# Fitting an antibody to ribosomal protein bL17

Let me begin with an aspartate. It sat on a helix of our target, the large ribosomal subunit protein bL17 from the PVC group, an acidic residue in a site fringed by lysines and arginines. The binder was an antibody Fv. Every structure here was modeled, so take each effect on binding as a prediction rather than a measurement.

The target: MQHARKKFRVGRTSSHNRCMLANMLKSLIHNERIETTLPKAKELRRHADKMITLAKKNTLAARRLAVGRLMVRYNTLTSKEARQVKAGDLSAYNVDRRVIGKLFDVLATRFSSRNGGYTRILKLQNRVGDNAQKCIIEFLA

The starting design: VH: EVQLVESGGGLVQPGGSLRLSCAASGFTFDYQLYHWVRQAPGKGLEWVAYILANYGVTYYADSVKGRFTISADTSKNTAYLQMNSLRAEDTAVYYCARILLGYGFGGFAYWGQGTLVTVSS VL: DIQMTQSPSSLSASVGDRVTITCRASQSDFYSVAWYQQKPGKAPKLLIYSTDTLASGVPSRFSGSRSGTDFTLTISSLQPEDFATYYCQQRTVKSSTFGQGTKVEIK

Modelled complex:
């Protein structure tokens, strides 16, 4: 989610910036590729790498920490929906639940042989009107 | 309805080869992660290998590394276990299994009925 | 490499008994264990995942818990259909390890 306010501040952390980073990180995990500005991508890369390393630990503590850092919101499920989920039908899950599942089920496994450096940044043509360097951040192949 | 069906088991001589198949159906949001688990007669469960087919990632138990190859055809929702240089100790029921998705700590929630491989002279 | 040491290897019990099976992980960093029930000639059935969460359709008499590196499956009141072999499992991102199994037999 992009702010409607002033330019995003890089190198300073606030409650607002942490929410923005959590949302961007969830989007990166979900889509494996997002477009942003270079300062945001550099900060996001550090967090994304830590998330993958955390998920590879495969512990309840790692999951709880990841849930907190991603600000995962668990949608309420009906009894029918909960049974469907346990049977392998995840259609009732919101995006946040799917993101945490993907992180631990898929991305941790995908990068099991690599130790760090799970993303790359590809520079794009600058965004018109605000001088911020545009780029893509994506998970490596 | 979610289903896994193994096939391809049979009797083979030591040093021989067999190819097992696991056909999957009914899964949603499928990253094509398959496990093979085997059980020798009267013995416990032994994990054999996995494939995360959408990304080409594989891992093998030390007991089969170099002899077995796991692969998949994602368009057919089918995983394969190519077993070469078979030994008597490879005699087992071979199960295809998949994890319970969405939790990261899910166990193998989905199992086929197994296919018997007998390695005997 | 992580080993899962399961005990006991077998036990005899009567219907209605409380049954406890323990699985010890060789390393303290692992907090996630699954439990399976297997009857002769059948595929294993998932009972518990994430240490303490019941799988779909599993009766509430089954429970899982953890103390340190010891993981426990408990059947609060054994039923006739519960006579089976039980396995614990630990999974890493690279591999999986099963315990040796516990056969629960009728006394």

H: and L: mark the antibody's heavy and light chains, each numbered sequentially, and unprefixed residues are the target's. Our aspartate was Asp105, hydrogen-bonded to the backbone of CDR-H3. Each trial was compared with the baseline, the best design up to that point.

## Trial 1: L:Y31T

The interaction made by the L:Y31T variant was predicted to keep roughly the baseline's strength. In CDR-L1, the tyrosine had rested against Thr59 and Leu60, whereas threonine only grazed Thr59. That ring's packing seemed dispensable here, and the baseline stayed.

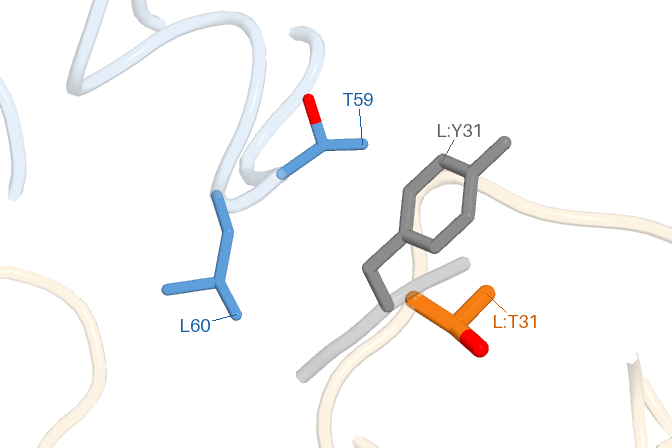
L:Y31T beside Thr59 and Leu60, with the old side chain gray, the new one orange and target residues blue. These views use one predicted model apiece and draw its polar contacts as dashes; the text goes by what most predictions agree on, which may be fewer bonds.

## Trial 2: H:Y31H

H:Y31H left the antibody a weaker predicted binder. This CDR-H1 tyrosine had spanned Lys102 and Val106, but the shorter histidine reached only Val106. Elsewhere, contacts formed around Leu90 while hydrogen bonds to Lys86 and Ala87 disappeared. Reach may have mattered, and the tyrosine was kept.

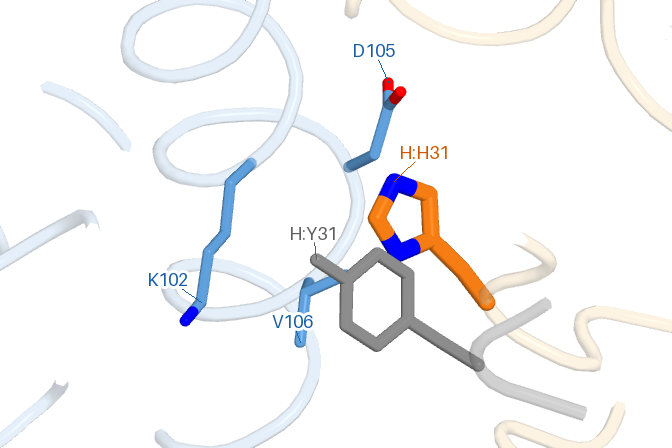
H:Y31H with Lys102, Asp105 and Val106.

## Trial 3: H:L100Y + H:G102W + L:S56W

With H:L100Y + H:G102W + L:S56W swapped in, the antibody ended up weaker in the prediction. H:Tyr100 lost the leucine's contact with Lys86. H:Trp102 met Leu90, Tyr93 and Arg97 but gave up the glycine's backbone bond to Asp105, while L:Trp56 added Ala82 to its contact with Lys86. The bulk may have displaced CDR-H3, though no single edit could be blamed. None was kept.

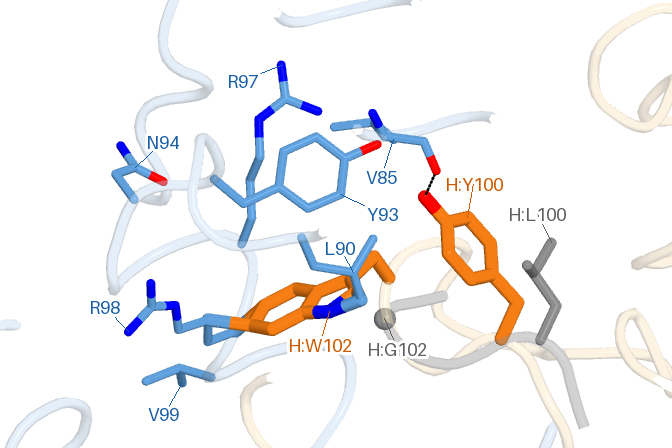
H:G102W and H:L100Y near Val85, Leu90, Tyr93 and Arg97.

## Trial 4: H:F105T

Next came H:F105T, and the computed outcome was a decline in binding. The CDR-H3 phenylalanine had nestled among Asn58, Thr59, Leu60, Arg63 and Phe104. Threonine merely brushed Asn58 and Asp105, presumably too small to fill that space, so the baseline stood.

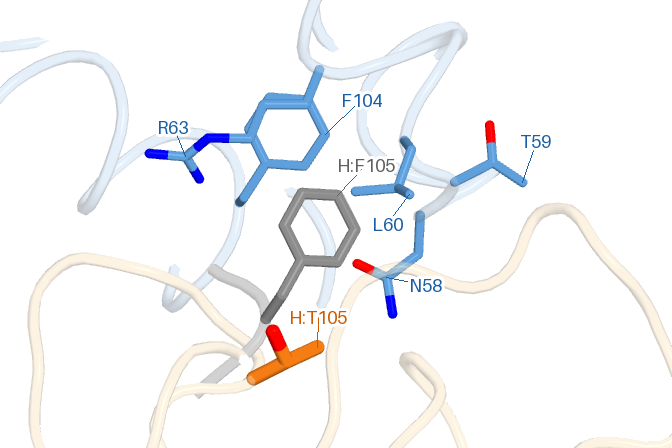
H:F105T among Asn58, Thr59, Leu60, Arg63 and Phe104.

## Trial 5: H:Y59R

The H:Y59R variant's interaction gained predicted strength over the baseline. In CDR-H2, tyrosine had hydrogen-bonded to Ser112 and Ser113, while arginine bonded only to Ser112. H:Thr28 picked up a bond to Gly88, but other contacts vanished, including H:Tyr31's with Lys102. The contacts did not readily explain the gain. This became the baseline.

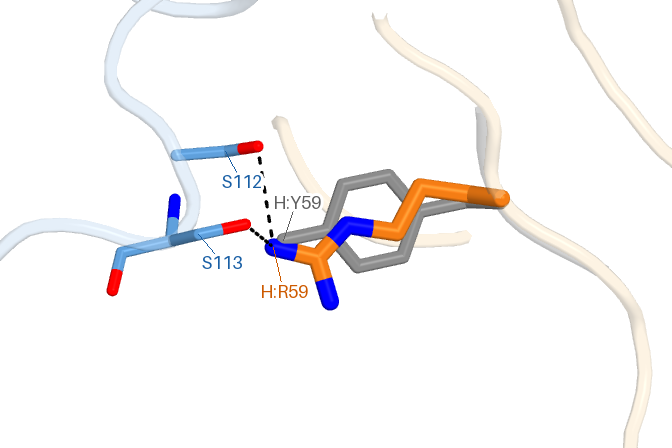
H:Y59R beside Ser112 and Ser113.

## Trial 6: H:R59K

H:R59K left the antibody about equally good as a modeled binder. Lysine hydrogen-bonded to Ser113 instead of Ser112. Both side chains are long, positive hydrogen-bond donors, so perhaps either suited this pair of serines. Arginine stayed.

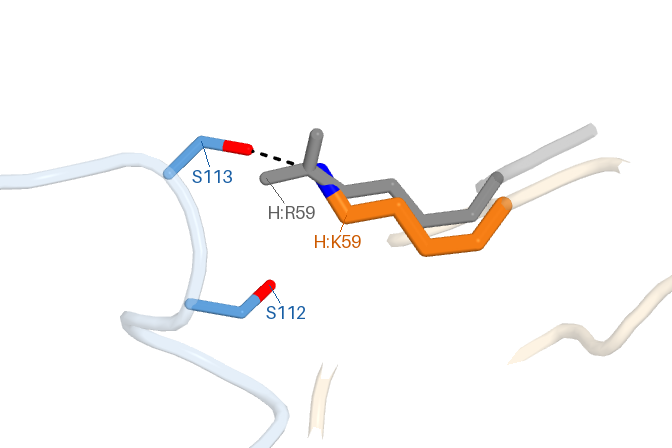
H:R59K beside Ser112 and Ser113.

## Trial 7: H:F29R + H:L101Y + L:V93F

Swapping in H:F29R + H:L101Y + L:V93F gave a weaker predicted binder. H:Arg29 lost the phenylalanine's hold on Leu90, Ser91 and Arg98, and H:Tyr101 touched Asp105 where leucine had touched Leu90. In CDR-L3, L:Phe93 retained the valine's contacts with Lys56 and Ser112 but lost Ala108. Any of these might have been costly, and all were dropped.

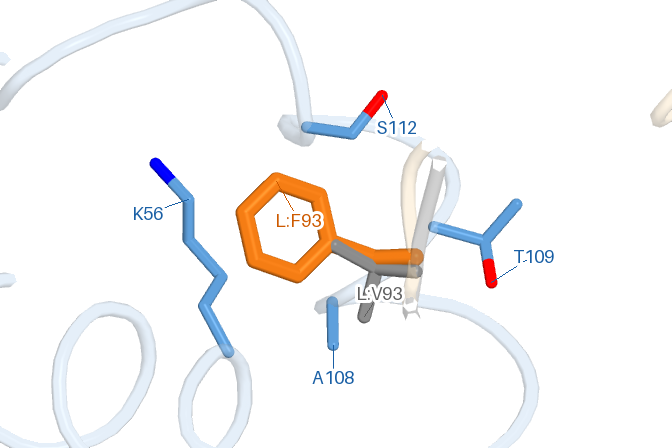
L:V93F with Lys56, Ala108, Thr109 and Ser112.

## Trial 8: H:T28N + H:Y55E + H:G102S

The edits were H:T28N + H:Y55E + H:G102S, and predicted binding declined sharply. The variant could not be placed reliably on the target. In the baseline, H:Thr28 had bonded to the backbone of Gly88 and Leu90, H:Gly102 to Asp105, and H:Tyr55 to Glu32, its ring lying against Val106 and Arg110. A glutamate facing Glu32 could have been repelled, but that remained a guess. The baseline held.

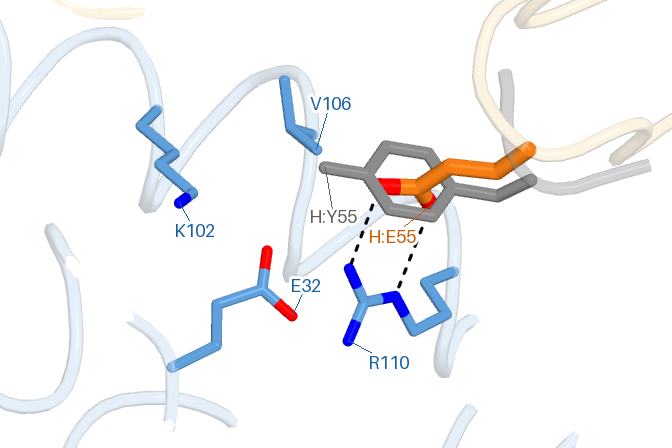
H:Y55E with Glu32, Lys102, Val106 and Arg110.

## Trial 9: L:R91Y

The interaction made by L:R91Y lost computed strength against the baseline. This CDR-L3 position bonded to Asn58 through its backbone both before and after. However, H:Phe105 lost Thr59 and Arg63, suggesting an indirect effect on CDR-H3. The edit was discarded.

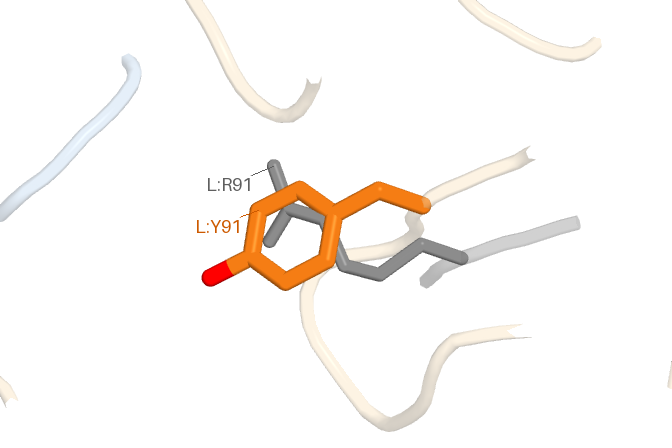
L:R91Y, with no target residue close enough to be drawn.

## Trial 10: H:F105W + L:F30I + L:Q90L

H:F105W + L:F30I + L:Q90L left the antibody a stronger predicted binder. Tryptophan kept Asn58 and Phe104, traded Thr59, Leu60 and Arg63 for Lys56 and Lys57, and hydrogen-bonded to the Lys57 backbone. Its own backbone bonded to Asp105. Both light-chain positions went from no stable contact to grazing Asn58. An indole offers a broad face and a hydrogen-bond donor, which plausibly helped, but the credit belonged to the trio. All three entered the baseline.

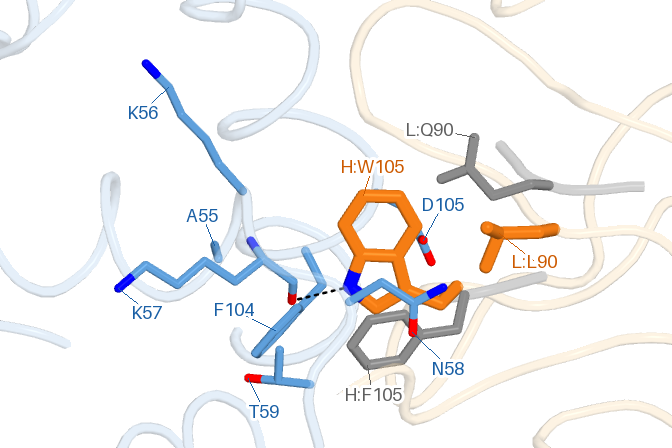
H:F105W and L:Q90L near Lys56, Lys57, Asn58, Phe104 and Asp105.

## Trial 11: H:G26P + H:Y55L + L:Y31R

With H:G26P + H:Y55L + L:Y31R in place, the antibody ended up far weaker in the prediction. No dependable binding arrangement emerged. H:Gly26 had made no lasting contact, H:Tyr55 had engaged Glu32 and Arg110, and L:Tyr31 had lain against Thr59, Leu60 and Arg63. Leucine cannot replace a hydroxyl's bond, arginine might repel Arg63, and proline restricts the backbone. The cause stayed unresolved, and nothing was kept.

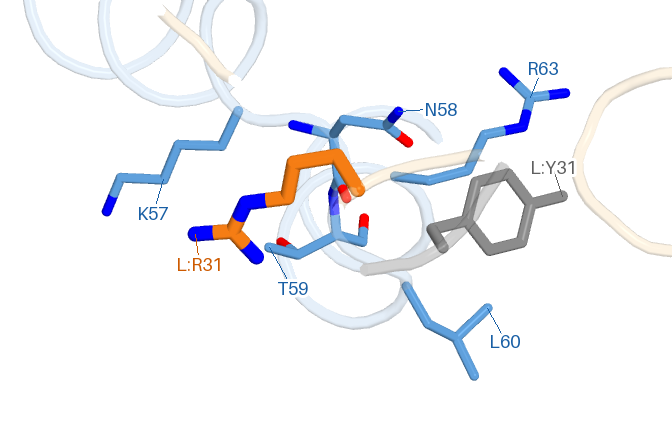
L:Y31R laid onto the baseline's pose, near Asn58, Thr59, Leu60 and Arg63.

## Trial 12: H:W105Y

Then came H:W105Y, and modeled binding declined. Tyrosine preserved the contacts with Phe104 and Asp105 and bonded to the Ala55 backbone, but lost Lys56, Lys57 and Asn58. A single ring apparently covered this patch less well than the indole, so tryptophan stayed.

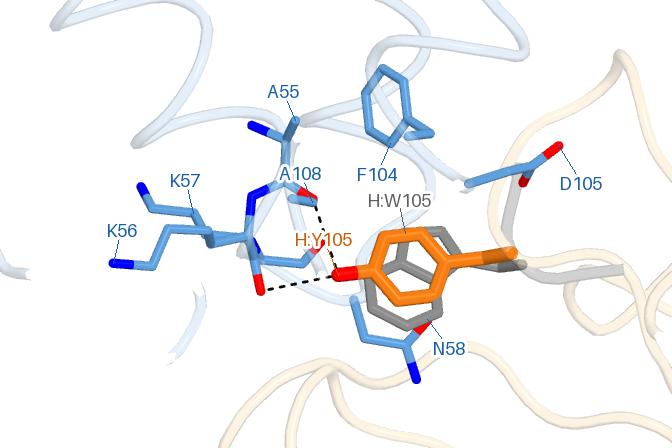
H:W105Y among Ala55, Lys56, Lys57, Asn58, Phe104 and Asp105.

## Trial 13: H:R59K + H:L100D + L:Y31F

The H:R59K + H:L100D + L:Y31F variant lost much predicted strength against the baseline. Lysine again exchanged Ser112 for Ser113. H:Asp100 skimmed Leu90 where leucine had skimmed Asp105. L:Phe31 kept Thr59 but lost Leu60, Arg63 and a backbone bond with Asn58. Since lysine alone had been tolerated earlier, suspicion fell on the other edits, perhaps on placing an acid near Asp105. All were dropped.

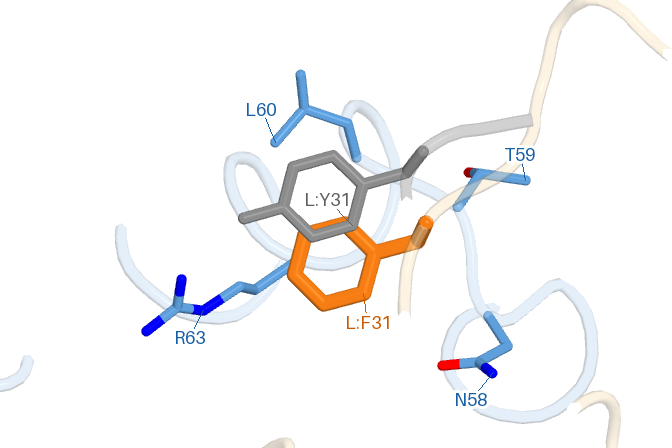
L:Y31F with Asn58, Thr59, Leu60 and Arg63.

## Trial 14: H:R59Y + H:Y103D + H:W105L

H:R59Y + H:Y103D + H:W105L left the antibody a weaker computed binder. H:Tyr59 lost arginine's bonds to Ser112, and H:Asp103 kept a backbone bond to Arg63 without the ring's packing. H:Leu105 touched Arg63 in place of all tryptophan's partners. This fitted the earlier preferences at H:59 and H:105 without isolating either. The baseline remained.

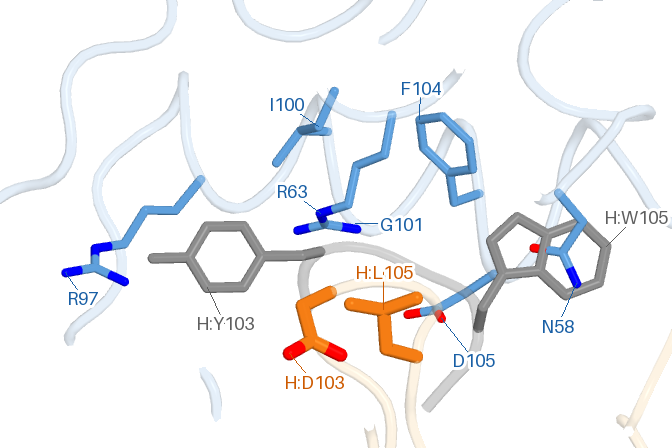
H:W105L and H:Y103D near Asn58, Arg63, Phe104 and Asp105.

## Trial 15: L:V93I

Swapping in L:V93I made the antibody a far weaker predicted binder. Isoleucine touched Lys56, Ala108 and Ser112 just as valine had, so its own contacts offered no explanation. Elsewhere, H:Trp105 lost its bond to Asp105 and H:Tyr103 its packing against Arg63. Perhaps one extra carbon in a tight spot shifted the fit. Valine stayed.

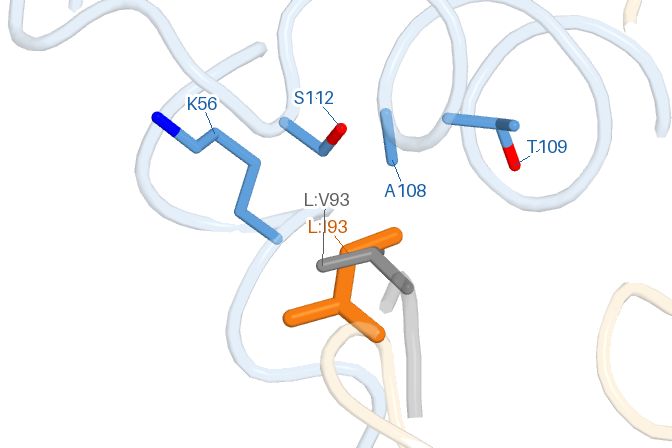
L:V93I with Lys56, Ala108, Thr109 and Ser112.

## Trial 16: H:F29E

The edit was H:F29E, and the predicted outcome was an improvement in binding. Phenylalanine had leaned on Leu90, Ser91 and Arg98, while glutamate made no persistent contact. Yet H:Tyr31 gained a hydrogen bond to Lys102, and H:Tyr103 shifted its packing from Arg63 to Val85. Arginine here had also lost contact, in a trio that fared worse, so negative charge near this basic surface may have helped from a distance. The edit was kept.

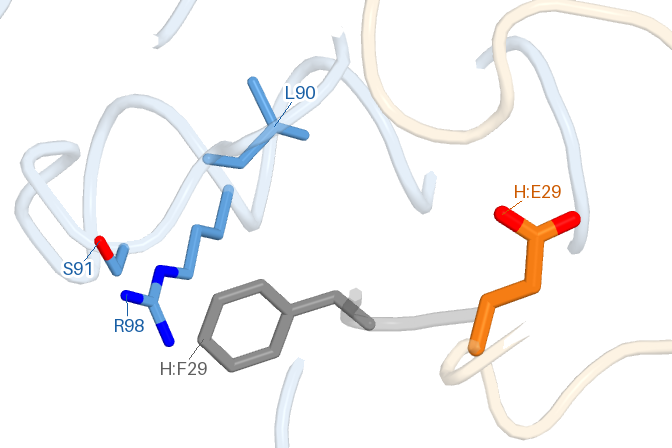
H:F29E near Leu90, Ser91 and Arg98.

## The final design

The best design carried H:F29E + H:Y59R + H:F105W + L:F30I + L:Q90L. It was predicted to bind far better than the start, with a confidently modeled interface.

Its sequence: VH: EVQLVESGGGLVQPGGSLRLSCAASGFTEDYQLYHWVRQAPGKGLEWVAYILANYGVTRYADSVKGRFTISADTSKNTAYLQMNSLRAEDTAVYYCARILLGYGWGGFAYWGQGTLVTVSS VL: DIQMTQSPSSLSASVGDRVTITCRASQSDIYSVAWYQQKPGKAPKLLIYSTDTLASGVPSRFSGSRSGTDFTLTISSLQPEDFATYYCQLRTVKSSTFGQGTKVEIK

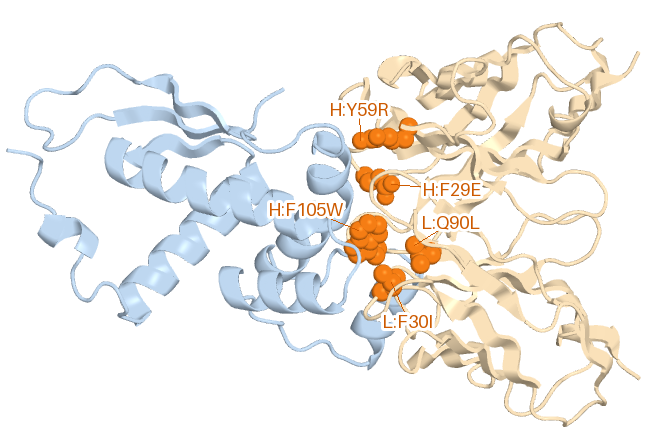
The final complex, with the target pale blue, the binder pale orange and side chains that differ from the start as orange spheres.

## What this target wants from a binder

So we return to Asp105, which in the final model held the backbone of H:Gly102 through H:Trp105. Beside it, the predictions favored a large aromatic at H:105 against Asn58 and Phe104, with tryptophan ahead of tyrosine. They favored arginine or lysine at H:59 facing Ser112 and Ser113, tyrosine over histidine at H:31 by Lys102 and Val106, and compact valine at L:93 against Lys56, Ala108 and Ser112. Glutamate was preferred at H:29 and arginine at L:91, both apparently for indirect reasons.

H:Tyr55, bonded to Glu32 and Arg110, and H:Gly102 also looked worth keeping, although they were only ever replaced alongside other edits. Above all, the predictions argued against shrinking H:105 or enlarging L:93, and more tentatively against adding bulk or acids across H:100 to H:103.